# Reading a minibinder interface on a Halomonas suppressor of fused domain

A phenylalanine, one of an adjacent pair on a target helix, marks this site on the suppressor of fused domain protein from an unclassified Halomonas. All structures and outcomes here are model predictions, untested by experiment.

Target sequence: MALSSEHKAWANILREKIPVGVRVHNYWDDDESHSNAIFSGHIGEEHFASTIGLMKVEQQSHQETSVTTEVLIGRRGTDQWLGNLASTVAFFALKDGWRIAPGIIFERILELYDPNTSLPHLMFVPIFQWDDMNRVTVGKQTIFPLLAVPISEEELQLVAKRGSQTLENRWEALKTDVFDWSRESVA

Starting binder: MENFFELLEKFEEKYGLSFRELFEEARNNISKESQKELRKKAKEFLKKFLKFLLELAKEDEGYPDLIKGGDFPRKIKLIEYAFFFRPEEIDID

This is the structural model for those sequences.
């Protein structure tokens, strides 16, 4: 199976940023009625997986504005679970209509992979490790890729009380390694 | 009352099953025949876990509301998605 032109363009942009060990897998649901492509690769010690196909998924929003996006997930030192997590996120959006936008949190999703994790939630934020990845043109389409970051219960409560920008500002100020899935909470 | 993953762990211990072992086996097998067999095992795992949860619901009046309305339907769907899809490598070029 080959990627469409827009999907290939996104995969090539990802490959420019994340050039080592690049693989793409199509993930099929059980009855083969839906699929999602997932990019994987690494640069240095940072392993990444990204959706390839959310840009074509119609998303509903109570706020009338949906974001045309793709999701990037990063983990330091290992790619364990990373592709599976990215695929699972994509299937929730595709099959269950879960909205993906800046500041949105998928609660307790990481507990499946590590029941004892201190960072059980997944929050979507603008990509900040590259300046040119927050608004990307692929063919005729403009997409707004998002980084999915594991966050703690205390960080989720901070976001609920003070907004997601407050948490992002703390990460920046403290030089938090958001790719360390064992990092300390900043809240 | 025990959370979802505490119940999963109890289920695994009681029946000698392992979500992690099944997951690792799926990661290590790329053939179409192996993936088909692994999905069958995964469906059987999920069916047994759901039966375990239903039996708990008969024994404890709090569990029916938790299983039907709380975080459990979301977690069941998470397991379903983690187990039931079939990765197939495709060519970027």
């Amino acid at each position: 199976m080959a990627l469409s032109s827009e999907h290939k363009a996104w995969a090539n942009i990802l490959r420019e940023k994340i050039p080592v060990g690049v693989r793409v897998h199509n993930y099929w649901d059980d009855d083969e009625s839906h699929s999602n492509a997932i990019f994987s690769g690494h640069i240095g010690e940072e392993h990444f997986a990204s959706t390839i196909g959310l840009m074509k998924v119609e998303q509903q929003s109570h706020q009338e504005t949906s974001v045309t996006t793709e999701v990037l997930i990063g983990r330091r030192g290992t790619d364990q679970w990373l592709g599976n997590l990215a695929s699972t996120v994509a299937f929730f959006a595709l099959k269950d209509g879960w909205r993906i936008a800046p500041g949105i949190i998928f609660e307790r999703i990481l507990e499946l992979y590590d029941p004892n994790t201190s960072l059980p939630h997944l929050m979507f934020v603008p990509i900040f490790q590259w300046d040119d990845m927050n608004r990307v043109t692929v063919g005729k389409q403009t997409i707004f890729p998002l980084l999915a970051v594991p966050i703690s219960e205390e960080e989720l409560q901070l976001v609920a009380k003070r907004g997601s920008q407050t948490l992002e500002n703390r990460w920046e100020a403290l030089k938090t390694d958001v790719f360390d899935w064992s990092r300390e909470s900043v809240a | 009352m025990e959370n979802f993953f505490e119940l999963l762990e109890k289920f695994e211990e009681k029946y000698g099953l392992s979500f992690r072992e099944l997951f690792e086996e799926a990661r290590n097998n790329i053939s179409k025949e192996s993936q088909k067999e692994l999905r069958k095992k995964a469906k059987e795992f999920l069916k047994k876990f759901l039966k375990f949860l239903l039996e708990l619901a008969k024994e404890d009046e709090g569990y029916p509301d938790l299983i039907k309305g709380g975080d459990f339907p979301r977690k069941i769907k998470l397991i379903e998605y983690a187990f039931f899809f079939r990765p197939e490598e495709i060519d970027i070029d």

The 93-residue binder lays helices against the target's Phe92 and Leu112 and runs a strand alongside target residues 23 to 28. Each mutant is built on, and compared with, the best design so far: the incumbent.

## 1. What does Phe85Arg + Arg86Lys do?

The pair is predicted to be deleterious. On the binder's strand, Arg85 keeps the phenylalanine's contact with target Tyr27 and adds Phe91, while Lys86 preserves the salt bridge to target Glu32 and gains a backbone hydrogen bond with Trp28. Elsewhere, binder Arg20, Arg27 and Glu89 lose contacts, which may outweigh these gains.

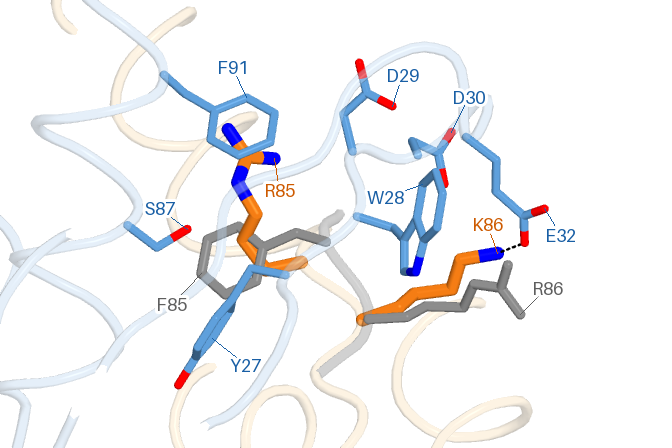
Phe85Arg + Arg86Lys near target Tyr27, Glu32 and Phe91, with old side chains gray, new ones orange and target residues blue. These views use one predicted model apiece and draw its polar contacts as dashes; a bond that most other predictions lack is treated as absent in the text.

## 2. How does Phe84Leu fare?

Predicted binding is unchanged. This binder loop residue trades contact with target Asp30 for Asp29 and Phe91, so a smaller hydrophobic side chain seems to serve about equally well.

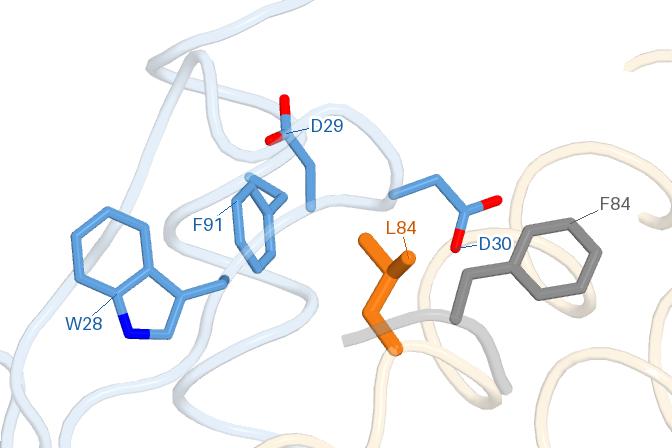
Phe84Leu beside target Asp29, Asp30 and Phe91.

## 3. What comes of Phe19Glu + Arg39Tyr?

This mutant is less likely to bind, by the model. Phe19, in the binder's second helix, rested on target Leu112, and Arg39, in the third, paired with target Asp30. The mutant cannot be placed reliably. A carboxylate beside leucine is a plausible cost, but neither replacement is tested alone.

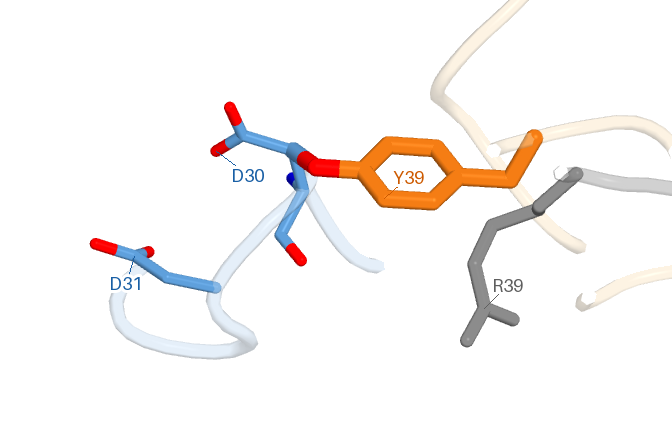
Arg39Tyr near target Asp30 and Asp31.

## 4. And Phe19Asp + Tyr81Lys?

Predicted binding is sharply reduced. Tyr81, in the binder's fifth helix, lay against the target's Thr88, Phe91, Phe92 and Lys95 and hydrogen-bonded to Asp96. With no trustworthy placement, new contacts are unknown, though swapping both this ring and Phe19 for charges probably spoils hydrophobic packing.

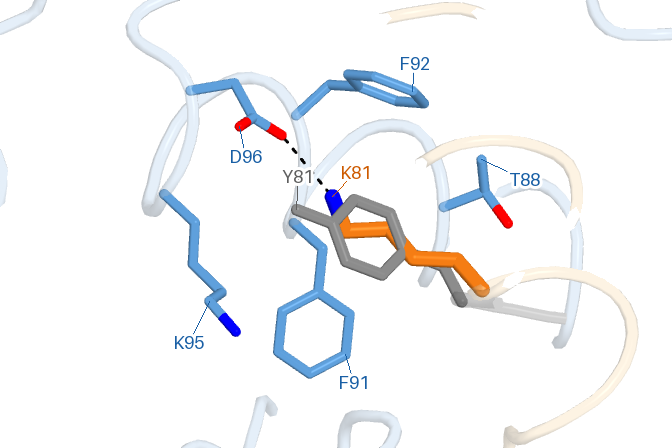
Tyr81Lys among target Thr88, Phe91, Phe92, Lys95 and Asp96.

## 5. What is the effect of Asp93Phe?

It is predicted to be neutral. The binder's last residue gives up a salt bridge to target Arg15 and a backbone hydrogen bond to Lys8. Its new ring nestles among the target's Ala11, Asn12, Arg15, Val22, Val24 and Phe39, and binder Ile92 also gains contacts. The added packing may simply offset the lost polar bonds.

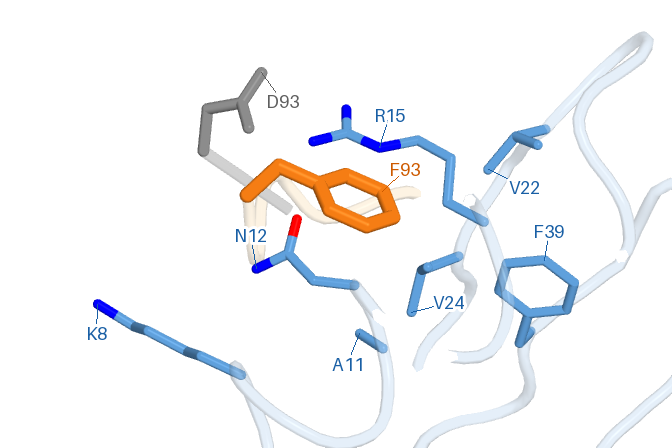
Asp93Phe near target Lys8, Ala11, Arg15 and Val24.

## 6. Does Phe23Asn change anything?

The model finds it harmless. In the binder's second helix, Phe23 leaned on the target's Trp81, Asn84 and Tyr113, whereas asparagine only grazes Asn84. Binder Phe5 and Phe19 pick up target Arg108 and Tyr113 respectively, perhaps compensating.

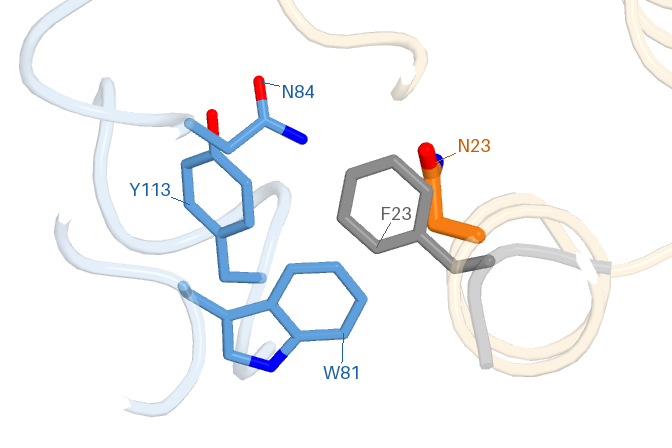
Phe23Asn facing target Trp81, Asn84 and Tyr113.

## 7. What about Asp93Gln?

Predicted binding holds steady. Uncharged glutamine merely brushes target Arg15, and the bond to Lys8 is gone. Since no new packing replaces them, the terminal aspartate's polar bonds appear dispensable.

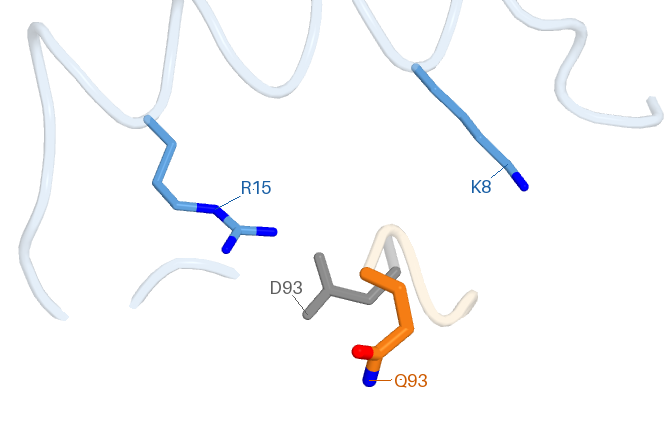
Asp93Gln near target Lys8 and Arg15.

## 8. How does Phe5Val + Ile92Lys turn out?

The modelled interface deteriorates. Phe5, in the binder's first helix, covered target Glu111 and Leu112, while Ile92, in its tail, touched target Arg15 and Val24. The mutant's position is uncertain. Valine's shorter reach or lysine's charge beside Arg15 could be responsible.

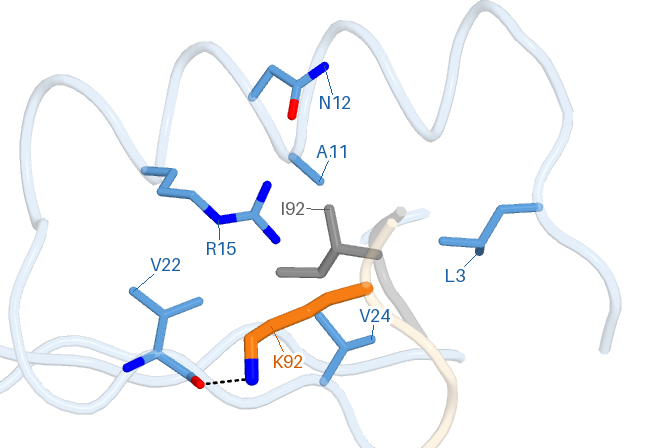
Ile92Lys near target Leu3, Arg15 and Val24.

## 9. What happens with Tyr81Ile?

This replacement is predicted to be harmful, and no dependable binding arrangement emerges. Isoleucine is hydrophobic, but lacks the broad ring that met target Phe91 and Phe92 and the hydroxyl that can reach Asp96. Hydrophobicity alone seems insufficient at this helix position.

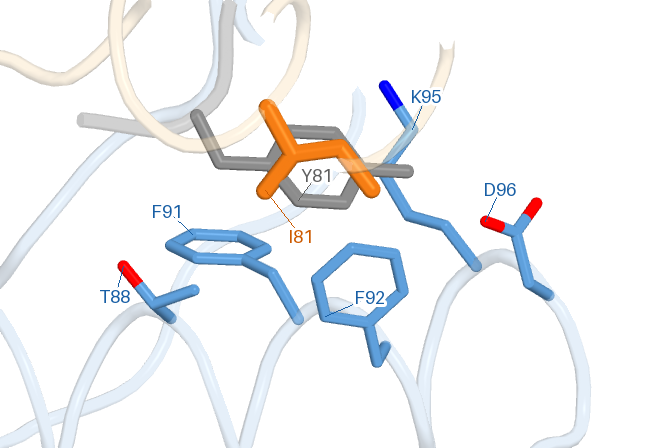
Tyr81Ile beside target Phe91, Phe92 and Asp96.

## 10. What does Ala82Ile do?

The modelled interface improves, and this mutant becomes the incumbent. At the end of the binder's fifth helix, position 82 keeps its backbone hydrogen bond to target Asn84 and now reaches Leu112 and Tyr113. Isoleucine probably fills hydrophobic space that alanine left empty. The gain comes despite binder Arg27 losing its salt bridge to target Asp79.

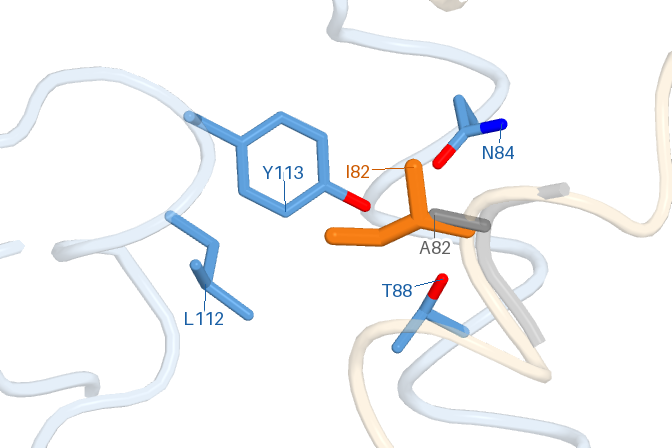
Ala82Ile near target Asn84, Leu112 and Tyr113.

## 11. How does Lys75Val compare?

It is predicted to be strongly deleterious. In the incumbent, this fifth-helix lysine forms a salt bridge with target Glu111, although it also lies near the like-charged Arg108. Valine only skims target Leu112. Binder Arg74 gains contact with Arg108, and binder Asp71 no longer crowds Glu111, but apparently neither makes up for the lost salt bridge.

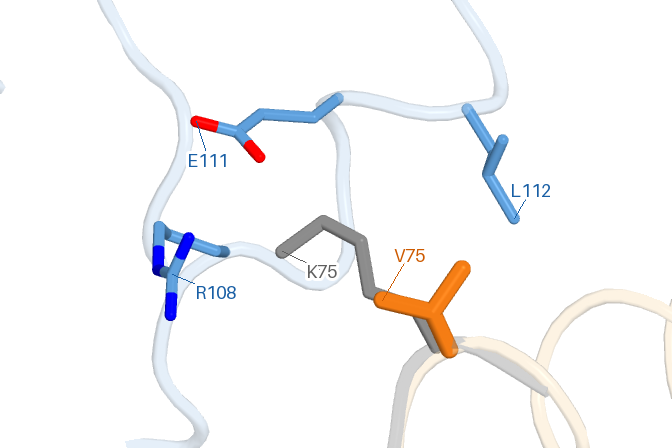
Lys75Val near target Arg108, Glu111 and Leu112.

## 12. What follows from Lys75Glu + Lys77Tyr?

The mutant is far less likely to bind, by the model, which cannot settle on a placement. Glutamate would face target Glu111 with the same charge. Lys77, on the same binder helix, lay against target Phe92 and formed a salt bridge with Asp96, which tyrosine cannot do. Either replacement could contribute.

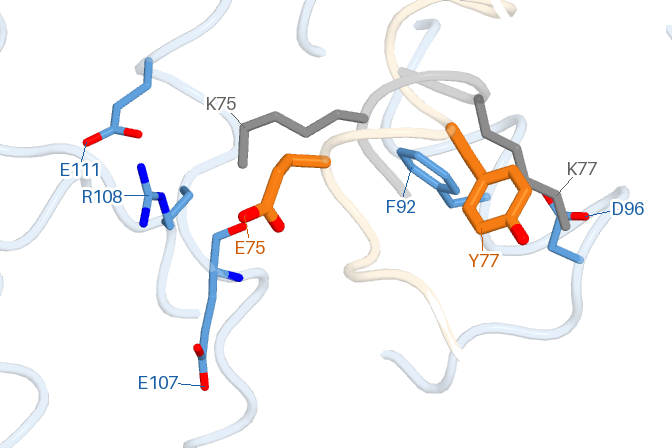
Lys75Glu + Lys77Tyr near target Phe92, Asp96, Arg108 and Glu111.

## 13. What about Phe4Asn + Arg39His?

Predicted binding falls steeply. First-helix Phe4 only brushed target Leu112, and asparagine makes no lasting contact. Arg39 bonded to the target backbone at Trp28 and Asp29 and paired with Asp30, which histidine hardly reaches. Binder Arg20 also loses a hydrogen bond to target Leu112, while binder Phe85 gains Phe91. The two replacements' effects cannot be separated here.

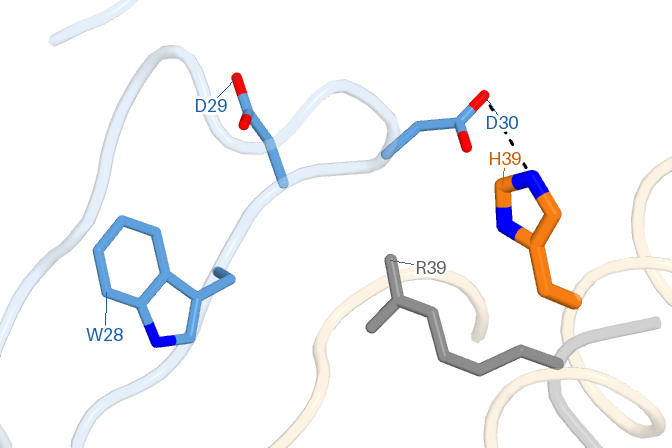
Arg39His near target Trp28, Asp29 and Asp30.

## 14. And Arg39Ser alone?

It is predicted to be neutral. Serine also surrenders the arginine's bonds and scarcely meets target Asp30, so those bonds seem optional. The previous mutant may therefore have suffered from histidine itself or from losing Phe4, which might support the binder's fold.

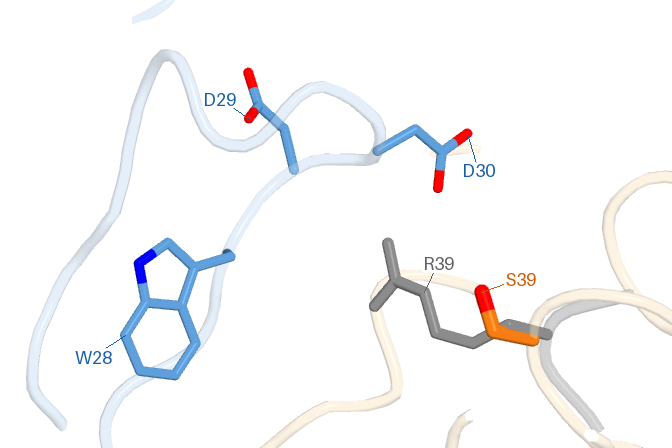
Arg39Ser near target Trp28, Asp29 and Asp30.

## 15. How does Lys43Tyr + Tyr81Asp fare?

The modelled interface deteriorates badly, leaving no credible placement. Lys43, in the binder's third helix, touched target Asp30. Aspartate at 81 removes the ring from target Phe91 and Phe92 and would put a negative charge near Asp96. That fits the other losses at 81, though Lys43Tyr may share responsibility.

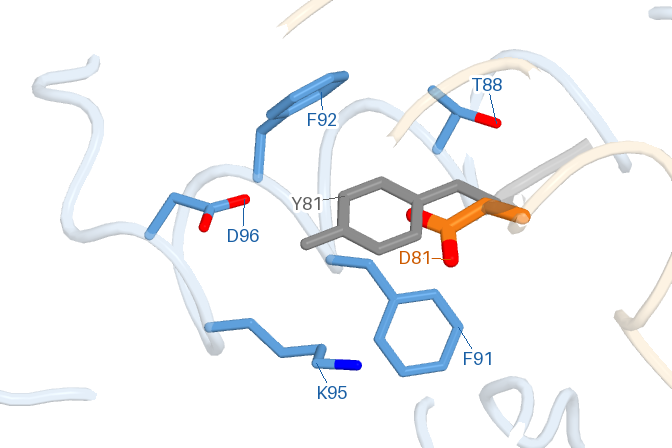
Tyr81Asp near target Phe91, Phe92 and Asp96.

## 16. What is the effect of Pro87Ile + Ile90Val?

The pair is predicted to be beneficial and is carried forward. On the binder's strand, position 87 shifts from target Tyr27 and Trp28 to His25 and Tyr27. Just beyond it, Val90 retains isoleucine's contacts with target Leu3, Val24 and Asn26, including the backbone bond to Val24.

Binder Phe84 and Arg86 gain hydrogen bonds to the backbone of target Asp30, and binder Ala26 meets target Trp81, while Lys43 stops packing against Asp30. Both new residues are β-branched and suit extended chains, so better strand pairing is plausible, but neither can be credited alone.

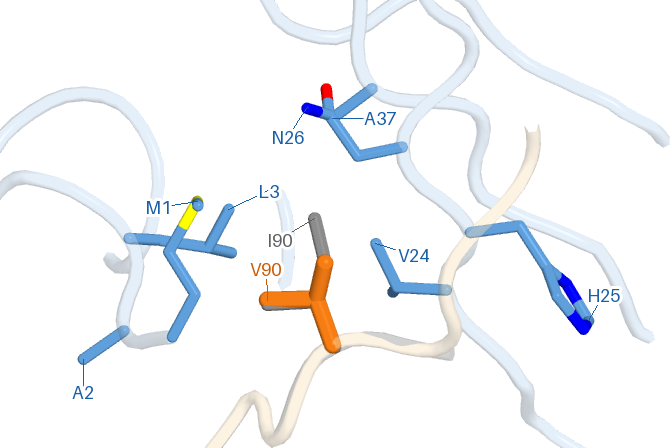
Ile90Val beside target Leu3, Val24 and Asn26.

## Which design comes out on top?

The best design carries Ala82Ile + Pro87Ile + Ile90Val. It is far more likely to bind than the start, by the model, and its interface is predicted with confidence.

Final binder: MENFFELLEKFEEKYGLSFRELFEEARNNISKESQKELRKKAKEFLKKFLKFLLELAKEDEGYPDLIKGGDFPRKIKLIEYIFFFRIEEVDID

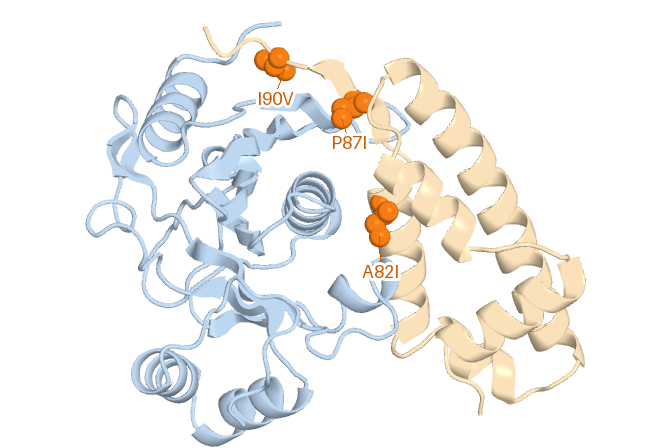
The final complex, with the target pale blue, the binder pale orange and side chains that differ from the start as orange spheres.

## What does this target want from a binder?

The predictions favor a well-filled hydrophobic face on the binder's fifth helix. That means tyrosine at 81, against target Phe91 and Phe92 and bonded to Asp96, and isoleucine at 82, against target Leu112 and Tyr113. They also favor lysine at 75, opposite target Glu111, and a strand paired with the target's Val24, Asn26 and Trp28, with Ile87 and Val90 together.

Binder Phe4, Phe5, Phe19, Lys77 and Ile92 are prudent to keep, though each is replaced only in a losing pair. Positions 23, 84 and 93 tolerate the replacements tried, and 39 accepts serine. The predictions argue against removing the ring at 81 or the positive charge at 75 and, more tentatively, against putting an acidic side chain at 19, beside target Leu112.